Designing a minibinder for a VOC family protein

The target is a VOC family protein from Actinomycetota.

Target sequence: MGFVLNHVSIVAHDLETSLRFYVDELELERLPTPDFGYPVAWLQAGSCQVHLFERPGEPPSHAHFALEITEFMPVYRRMKELGVLDHTTFGNAMFELPDGGIQMYVRDPAGNLVELDHPDASTIPRDEVPEYMRLADLRPQEGEAAQATLWHGR

Starting binder sequence: MKMTQKQLNSIARVIKYQAKVLEASGKLSESEAKFVLDAVENYQETGKLSEEMEEAIELVKKVLKQ

Predicted structure:
Amino acid sequence: MGFVLNHVSIVAHDLETSLRFYVDELELERLPTPDFGYPVAWLQAGSCQVHLFERPGEPPSHAHFALEITEFMPVYRRMKELGVLDHTTFGNAMFELPDGGIQMYVRDPAGNLVELDHPDASTIPRDEVPEYMRLADLRPQEGEAAQATLWHGR
Amino acid sequence: MKMTQKQLNSIARVIKYQAKVLEASGKLSESEAKFVLDAVENYQETGKLSEEMEEAIELVKKVLKQ
């Protein structure tokens, strides 16, 4: 008896625009999608799916999901060029975590908060990333907290 | 055409994003992108649909059809 995360569903304000973000910028794969009678798209993200459904309205301010990214710098440069980094919800757009990885927060075209994670912050040229911050510099990471990782069982 | 405030807020977010993409790809000039961003940000600050905001919406739609 085990539950596995199957998908997340998030709003699109304009489905085509959200697809450009998730498919063209983030390279998620479009999947066959049932005809629900209104604009919907199903996307593959590794073993899970991201579902977009079109409707107006503000998404939750803090609720988010995360995508793993293979290369940090190309994605960072593109998100910065598009002006979508979220500097405010958690106080900074990115944090290096105790496991040596880095998380980066962005807002998609509908305003959904999305976390982009890369497992190896040591490859980042810090003089090119003024937003760079280590969580440990804000709050020392000790004991069980220092053992935390986004890559558990991997 | 009458739009709800919620619909206008969604449109504002979308065209702001679209303008940044179009500028990055060279389909909008820097001055055109600045016009759109300024109009949208004024709408987001005031909640008032201006002539500039209507023009920004139409400009982005026009460029996307090309």

The structures and binding effects described here are computed predictions, not measurements.

1. Problem: The starting binder is the reference. What does Y17->D, in its first helix, do? Solution: It is predicted to be harmful. A small acid replaces a large aromatic ring, but neither binder can be placed reliably on the target, so no contact explains the result.

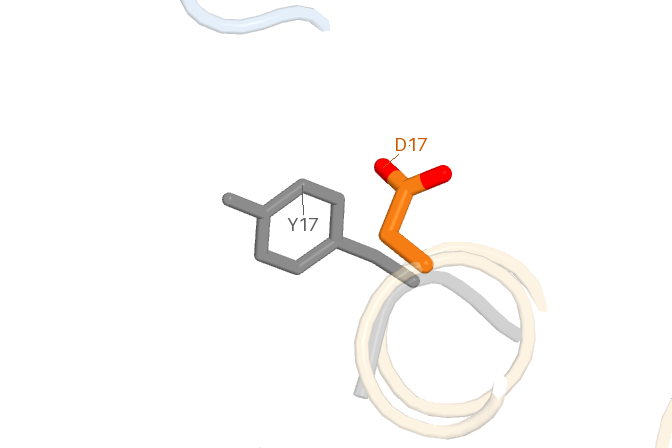
Y17->D, with the old binder overlaid on the new pose and no target residue near enough to draw; close-ups show old side chains in gray, new ones in orange and target residues in blue. Here and below, any dashes link polar atoms that lie close in one sampled model; the text goes by what most predictions agree on, which may be fewer bonds.

2. Problem: How does the binder fare with S10->E and A24->M? Solution: Predicted affinity falls. The mutations add a negative charge and a longer nonpolar side chain to helix 1, and the binding mode stays uncertain.

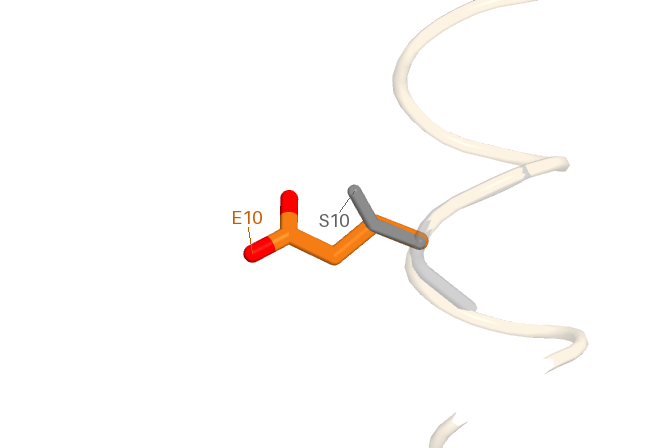
S10->E, with the old binder overlaid on the new pose and no target residue nearby.

3. Problem: What happens with binder mutations S10->F and V14->H? Solution: The variant is expected to be a weaker binder. Rings replace small side chains about a helical turn apart, with no dependable complex to show what they meet.

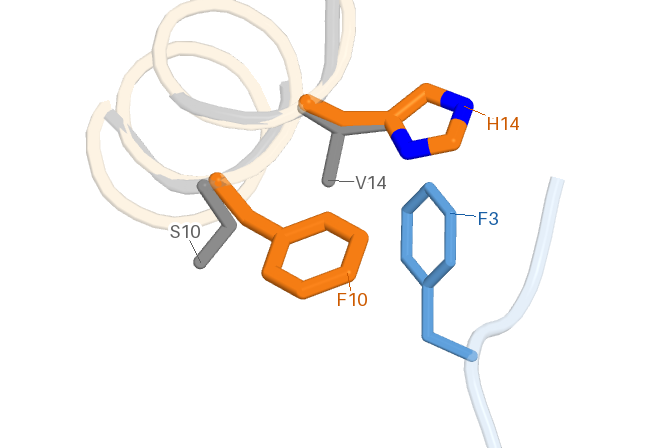
S10->F and V14->H near target F3, with the old binder overlaid on the new pose.

4. Problem: What is the effect of S10->K with R13->K? Solution: The pair is predicted to be deleterious. The binder gains a positive charge at position 10 and keeps one at 13, but its placement remains unresolved.

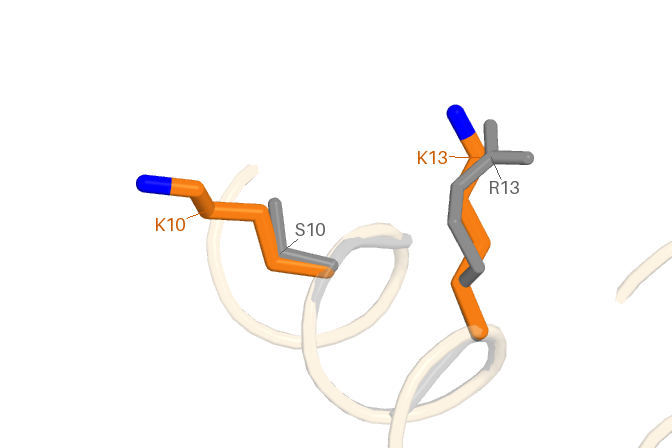
S10->K and R13->K, with the old binder overlaid on the new pose and no target residue nearby.

5. Problem: What does S10->G do alone? Solution: It is expected to reduce affinity. Glycine removes the binder's serine hydroxyl and tends to loosen helices, though without a trustworthy pose either explanation is a guess.

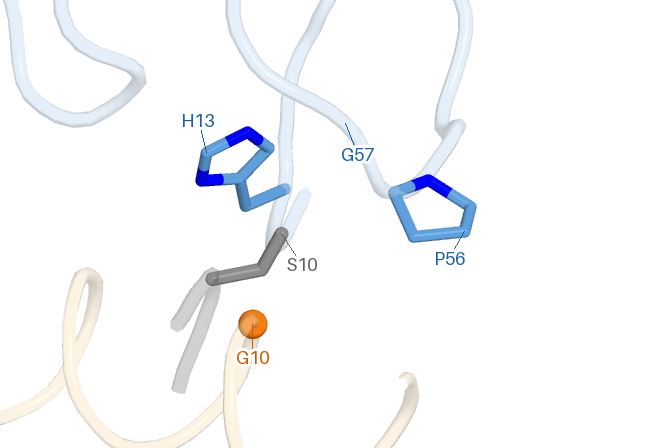
S10->G with target H13, P56 and G57.

6. Problem: How do R13->I and Y17->N affect the binder? Solution: Predicted affinity drops. Helix 1 gives up a positive charge and an aromatic ring, and still finds no definite site on the target.

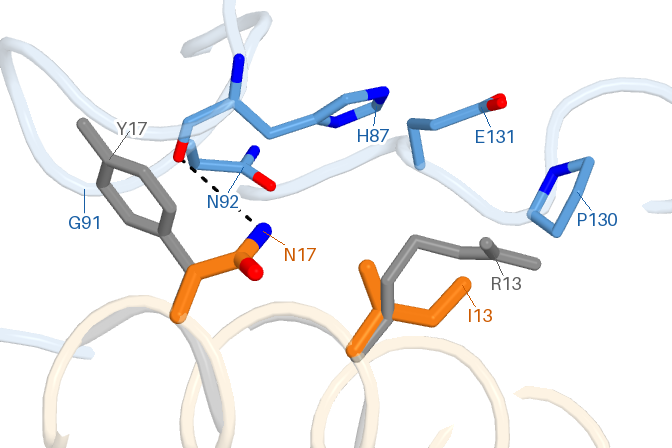
R13->I and Y17->N near target H87, G91, N92, P130 and E131, with the old binder overlaid on the new pose.

7. Problem: What about V14->M with Y17->R? Solution: This variant is predicted to bind more weakly. Both new binder side chains are long and flexible, but there are no reliable contacts to interpret.

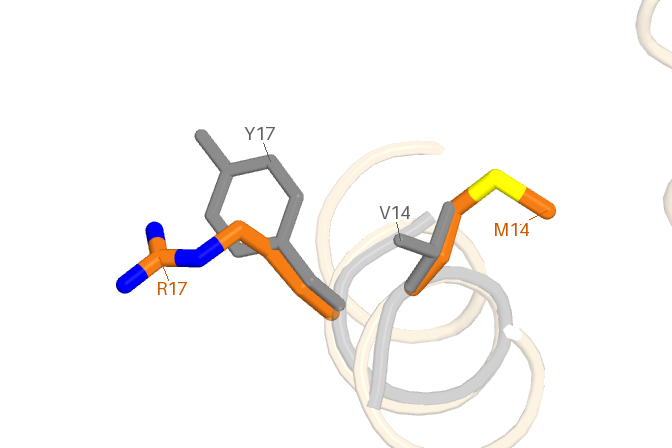
V14->M and Y17->R, with the old binder overlaid on the new pose and no target residue nearby.

8. Problem: What follows from R13->E and Q18->N? Solution: Together they are predicted to be harmful. One reverses a binder charge and the other shortens an amide side chain. The pose is still doubtful, and their effects cannot be separated.

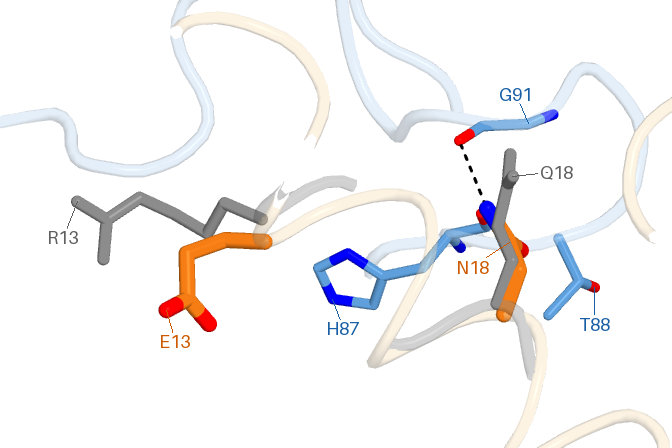
R13->E and Q18->N near target H87, T88 and G91, with the old binder overlaid on the new pose.

9. Problem: How does the binder respond to Q18->M and K20->L? Solution: The mutations are expected to reduce affinity. Two polar positions become hydrophobic without a clear interface emerging, so the starting binder remains the reference.

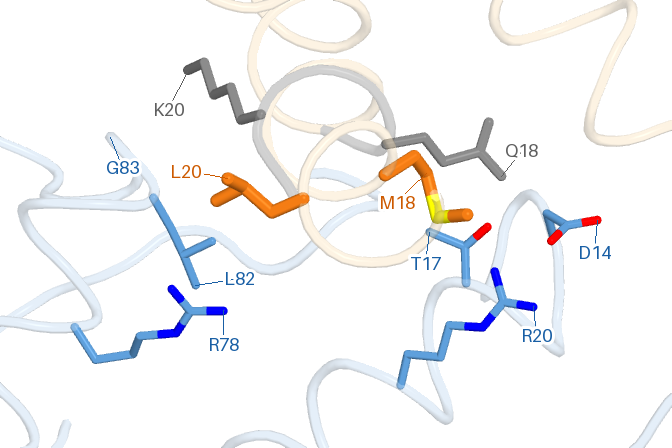
Q18->M and K20->L with target D14, T17, R20, R78, L82 and G83.

10. Problem: What does Q18->D do? Solution: It is expected to enhance affinity greatly. The binder now adopts a well-defined pose, in which D18 rests against target T17, hydrogen bonds to it and forms a salt bridge with target R20. A short side chain with a hydrogen-bond-accepting tip seems to suit these neighbors on a target helix. This variant becomes the reference.

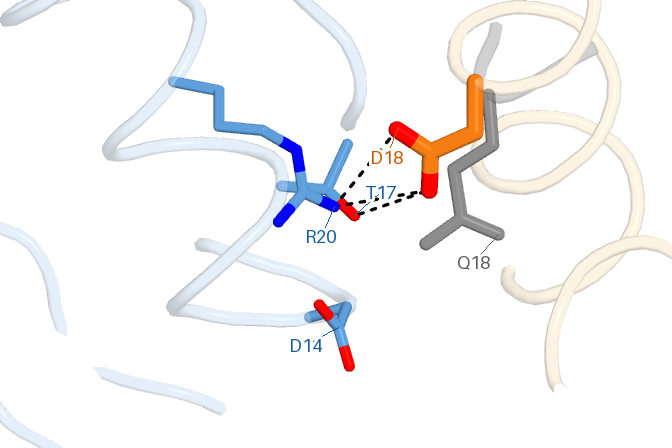
Q18->D with target D14, T17 and R20.

11. Problem: What is the effect of Q7->W with D18->T? Solution: Predicted affinity falls sharply. In the reference, binder Q7 touches target P56 and binder D18 engages target T17 and R20; the variant has no reliable pose. Threonine may be unable to bridge those helix residues, or tryptophan may be too bulky beside the proline.

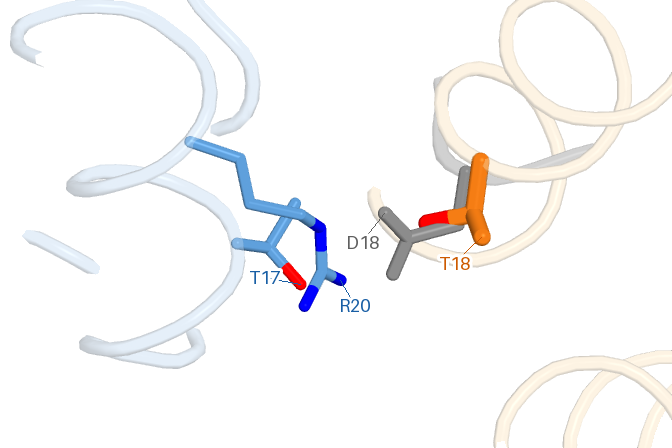
D18->T with target T17 and R20.

12. Problem: How do K6->V and Q7->E change the picture? Solution: They are predicted to be beneficial. Binder K6 lies against target P56 and G57, but also near the like charge of target R55. Valine removes that charge while keeping contact with P56, which binder E7 touches just as Q7 does. Binder S10 also gains a backbone hydrogen bond to target H13. Relief of repulsion is a plausible cause, although neither mutation is tested alone. Both enter the reference.

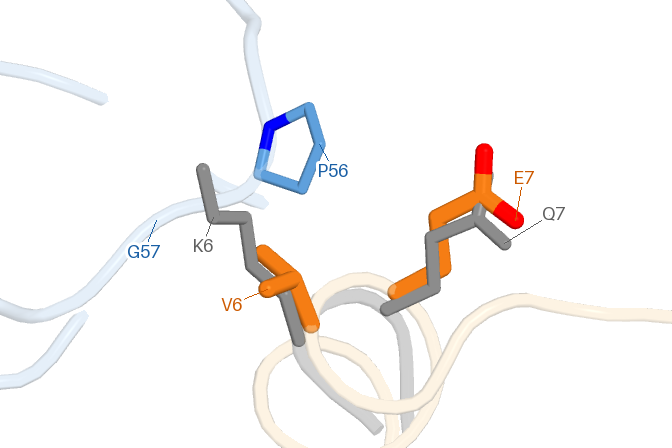
K6->V and Q7->E with target P56 and G57.

13. Problem: What does N42->D, in the binder's second helix, do? Solution: It is predicted to be neutral. Neither the amide nor the acid makes lasting contact with the target, which probably explains why the added charge matters little. The reference keeps N42.

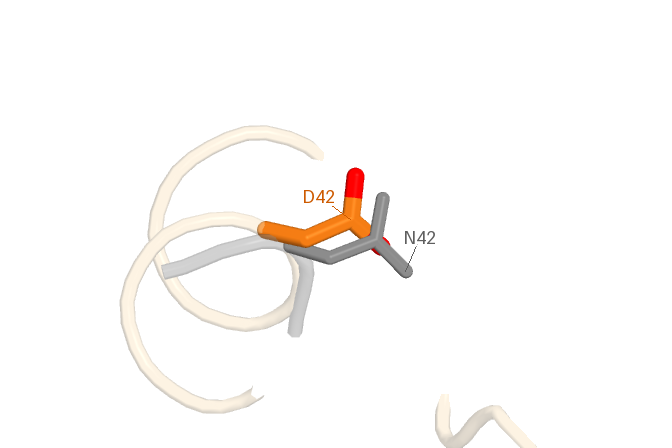
N42->D, with no target residue near enough to draw.

14. Problem: What happens with I11->L and A24->L? Solution: The variant is expected to be a stronger binder. Binder position 11 has no persistent target contact in either form. At position 24, alanine touches target E81, while leucine also reaches target L82, which binder V21 stops touching. The leucine-to-leucine contact could account for the gain, but an indirect effect of L11 cannot be excluded. Both mutations are carried forward.

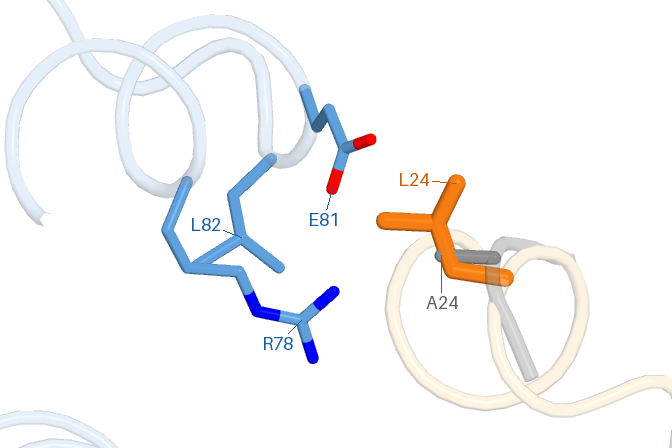
A24->L with target R78, E81 and L82.

15. Problem: How does the new reference respond to S10->Y? Solution: The mutation is predicted to be deleterious. Binder S10 sits against target H13 and P56, hydrogen bonding to H13 and the backbone of target G57. Tyrosine touches all three and keeps the G57 bond, but loses the bonds to H13. Binder V6 and E7 leave P56, and binder R13 trades its contact with H13 for a hydrogen bond to the backbone of target A110. The ring appears too large for this snug site.

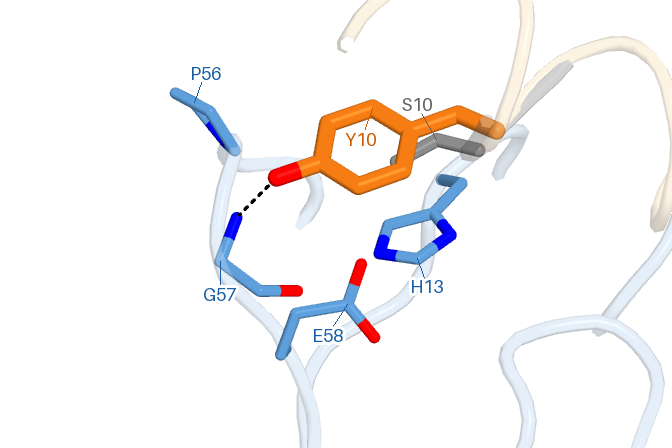
S10->Y with target H13, P56, G57 and E58.

16. Problem: What do V14->Q and D18->N do together? Solution: They are expected to reduce affinity greatly. Binder Q14 keeps valine's contacts with target H13, D14 and T17, and adds hydrogen bonds to T17 and the backbone of target P109. Binder N18 hydrogen bonds to target T17 and R20 but forms no salt bridge. Meanwhile, binder R13 shifts from target H13 and P59 toward P109, A110 and G111. The new bonds evidently do not offset what is disturbed, and the reference stands.

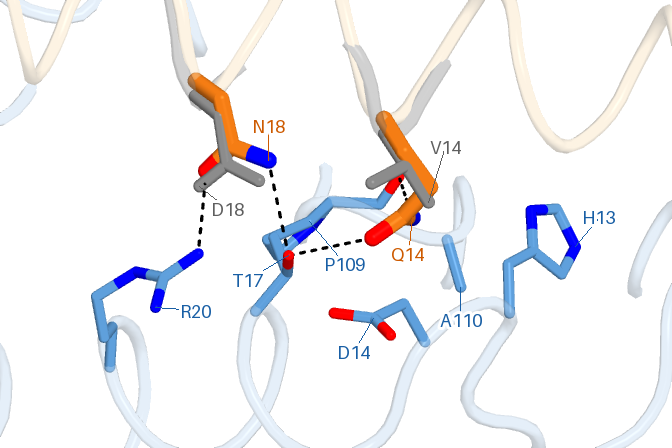
V14->Q and D18->N with target H13, D14, T17, R20, P109 and A110.

17. Problem: What is the effect of R13->E with K20->L? Solution: The variant is expected to be a much weaker binder. In the reference, binder R13 lies along target H13 and P59 and pairs with target E58, while binder K20 touches target L82. The variant cannot be positioned with confidence. An acid facing E58 would replace attraction with repulsion, a likely cause, though K20->L may contribute.

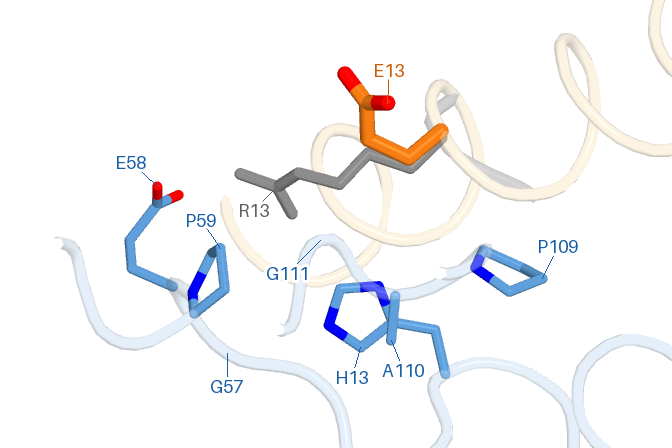
R13->E with target H13, G57, E58, P59, P109, A110 and G111, with the variant overlaid on the reference pose.

18. Problem: What does D18->N do alone? Solution: It is predicted to be harmless, with no clear gain, so D18 stays. Binder N18 keeps a hydrogen bond to target T17 and replaces the salt bridge to target R20 with another, suggesting that the charge is dispensable here. This points to V14->Q, alone or in combination, as the source of the loss in variant 16.

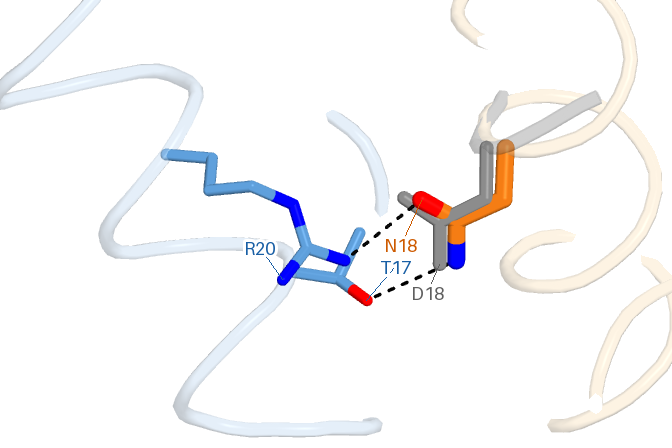
D18->N with target T17 and R20.

The best design is variant 14, which carries K6->V, Q7->E, I11->L, Q18->D and A24->L. It has a confidently modelled interface and is predicted to bind far more strongly than the starting binder.

Final binder sequence: MKMTQVELNSLARVIKYDAKVLELSGKLSESEAKFVLDAVENYQETGKLSEEMEEAIELVKKVLKQ

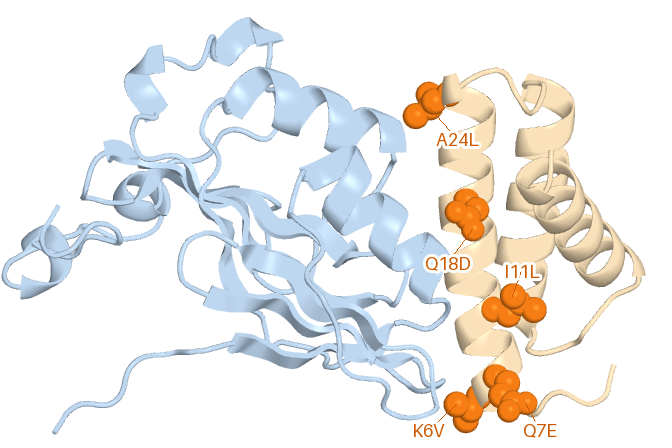
The final complex, with the target in pale blue, the binder in pale orange and side chains that differ from the start as orange spheres.

For this target, the predictions favor an interface carried by the binder's first helix. Position 18 has the clearest evidence: a short aspartate or asparagine that hydrogen bonds with the patch formed by target T17 and R20 is preferred, and the longer glutamine is disfavored.

Toward the helix's start, the predictions favor an uncharged V6 alongside E7 at target P56, and a small S10 that bonds to target H13 and G57. Binder N9 and R13 engage target E58, while the compact V14 fits against target H13, D14 and T17. Farther along, the aromatic binder Y17 covers target T17, F21, L82, V84 and P109, and binder K20 and the hydrophobic L24 meet L82.

The predictions argue against a bulky ring at binder position 10. More tentatively, since these were changed in pairs, they argue against a positive charge at 6, an acid at 13 and a longer polar side chain at 14.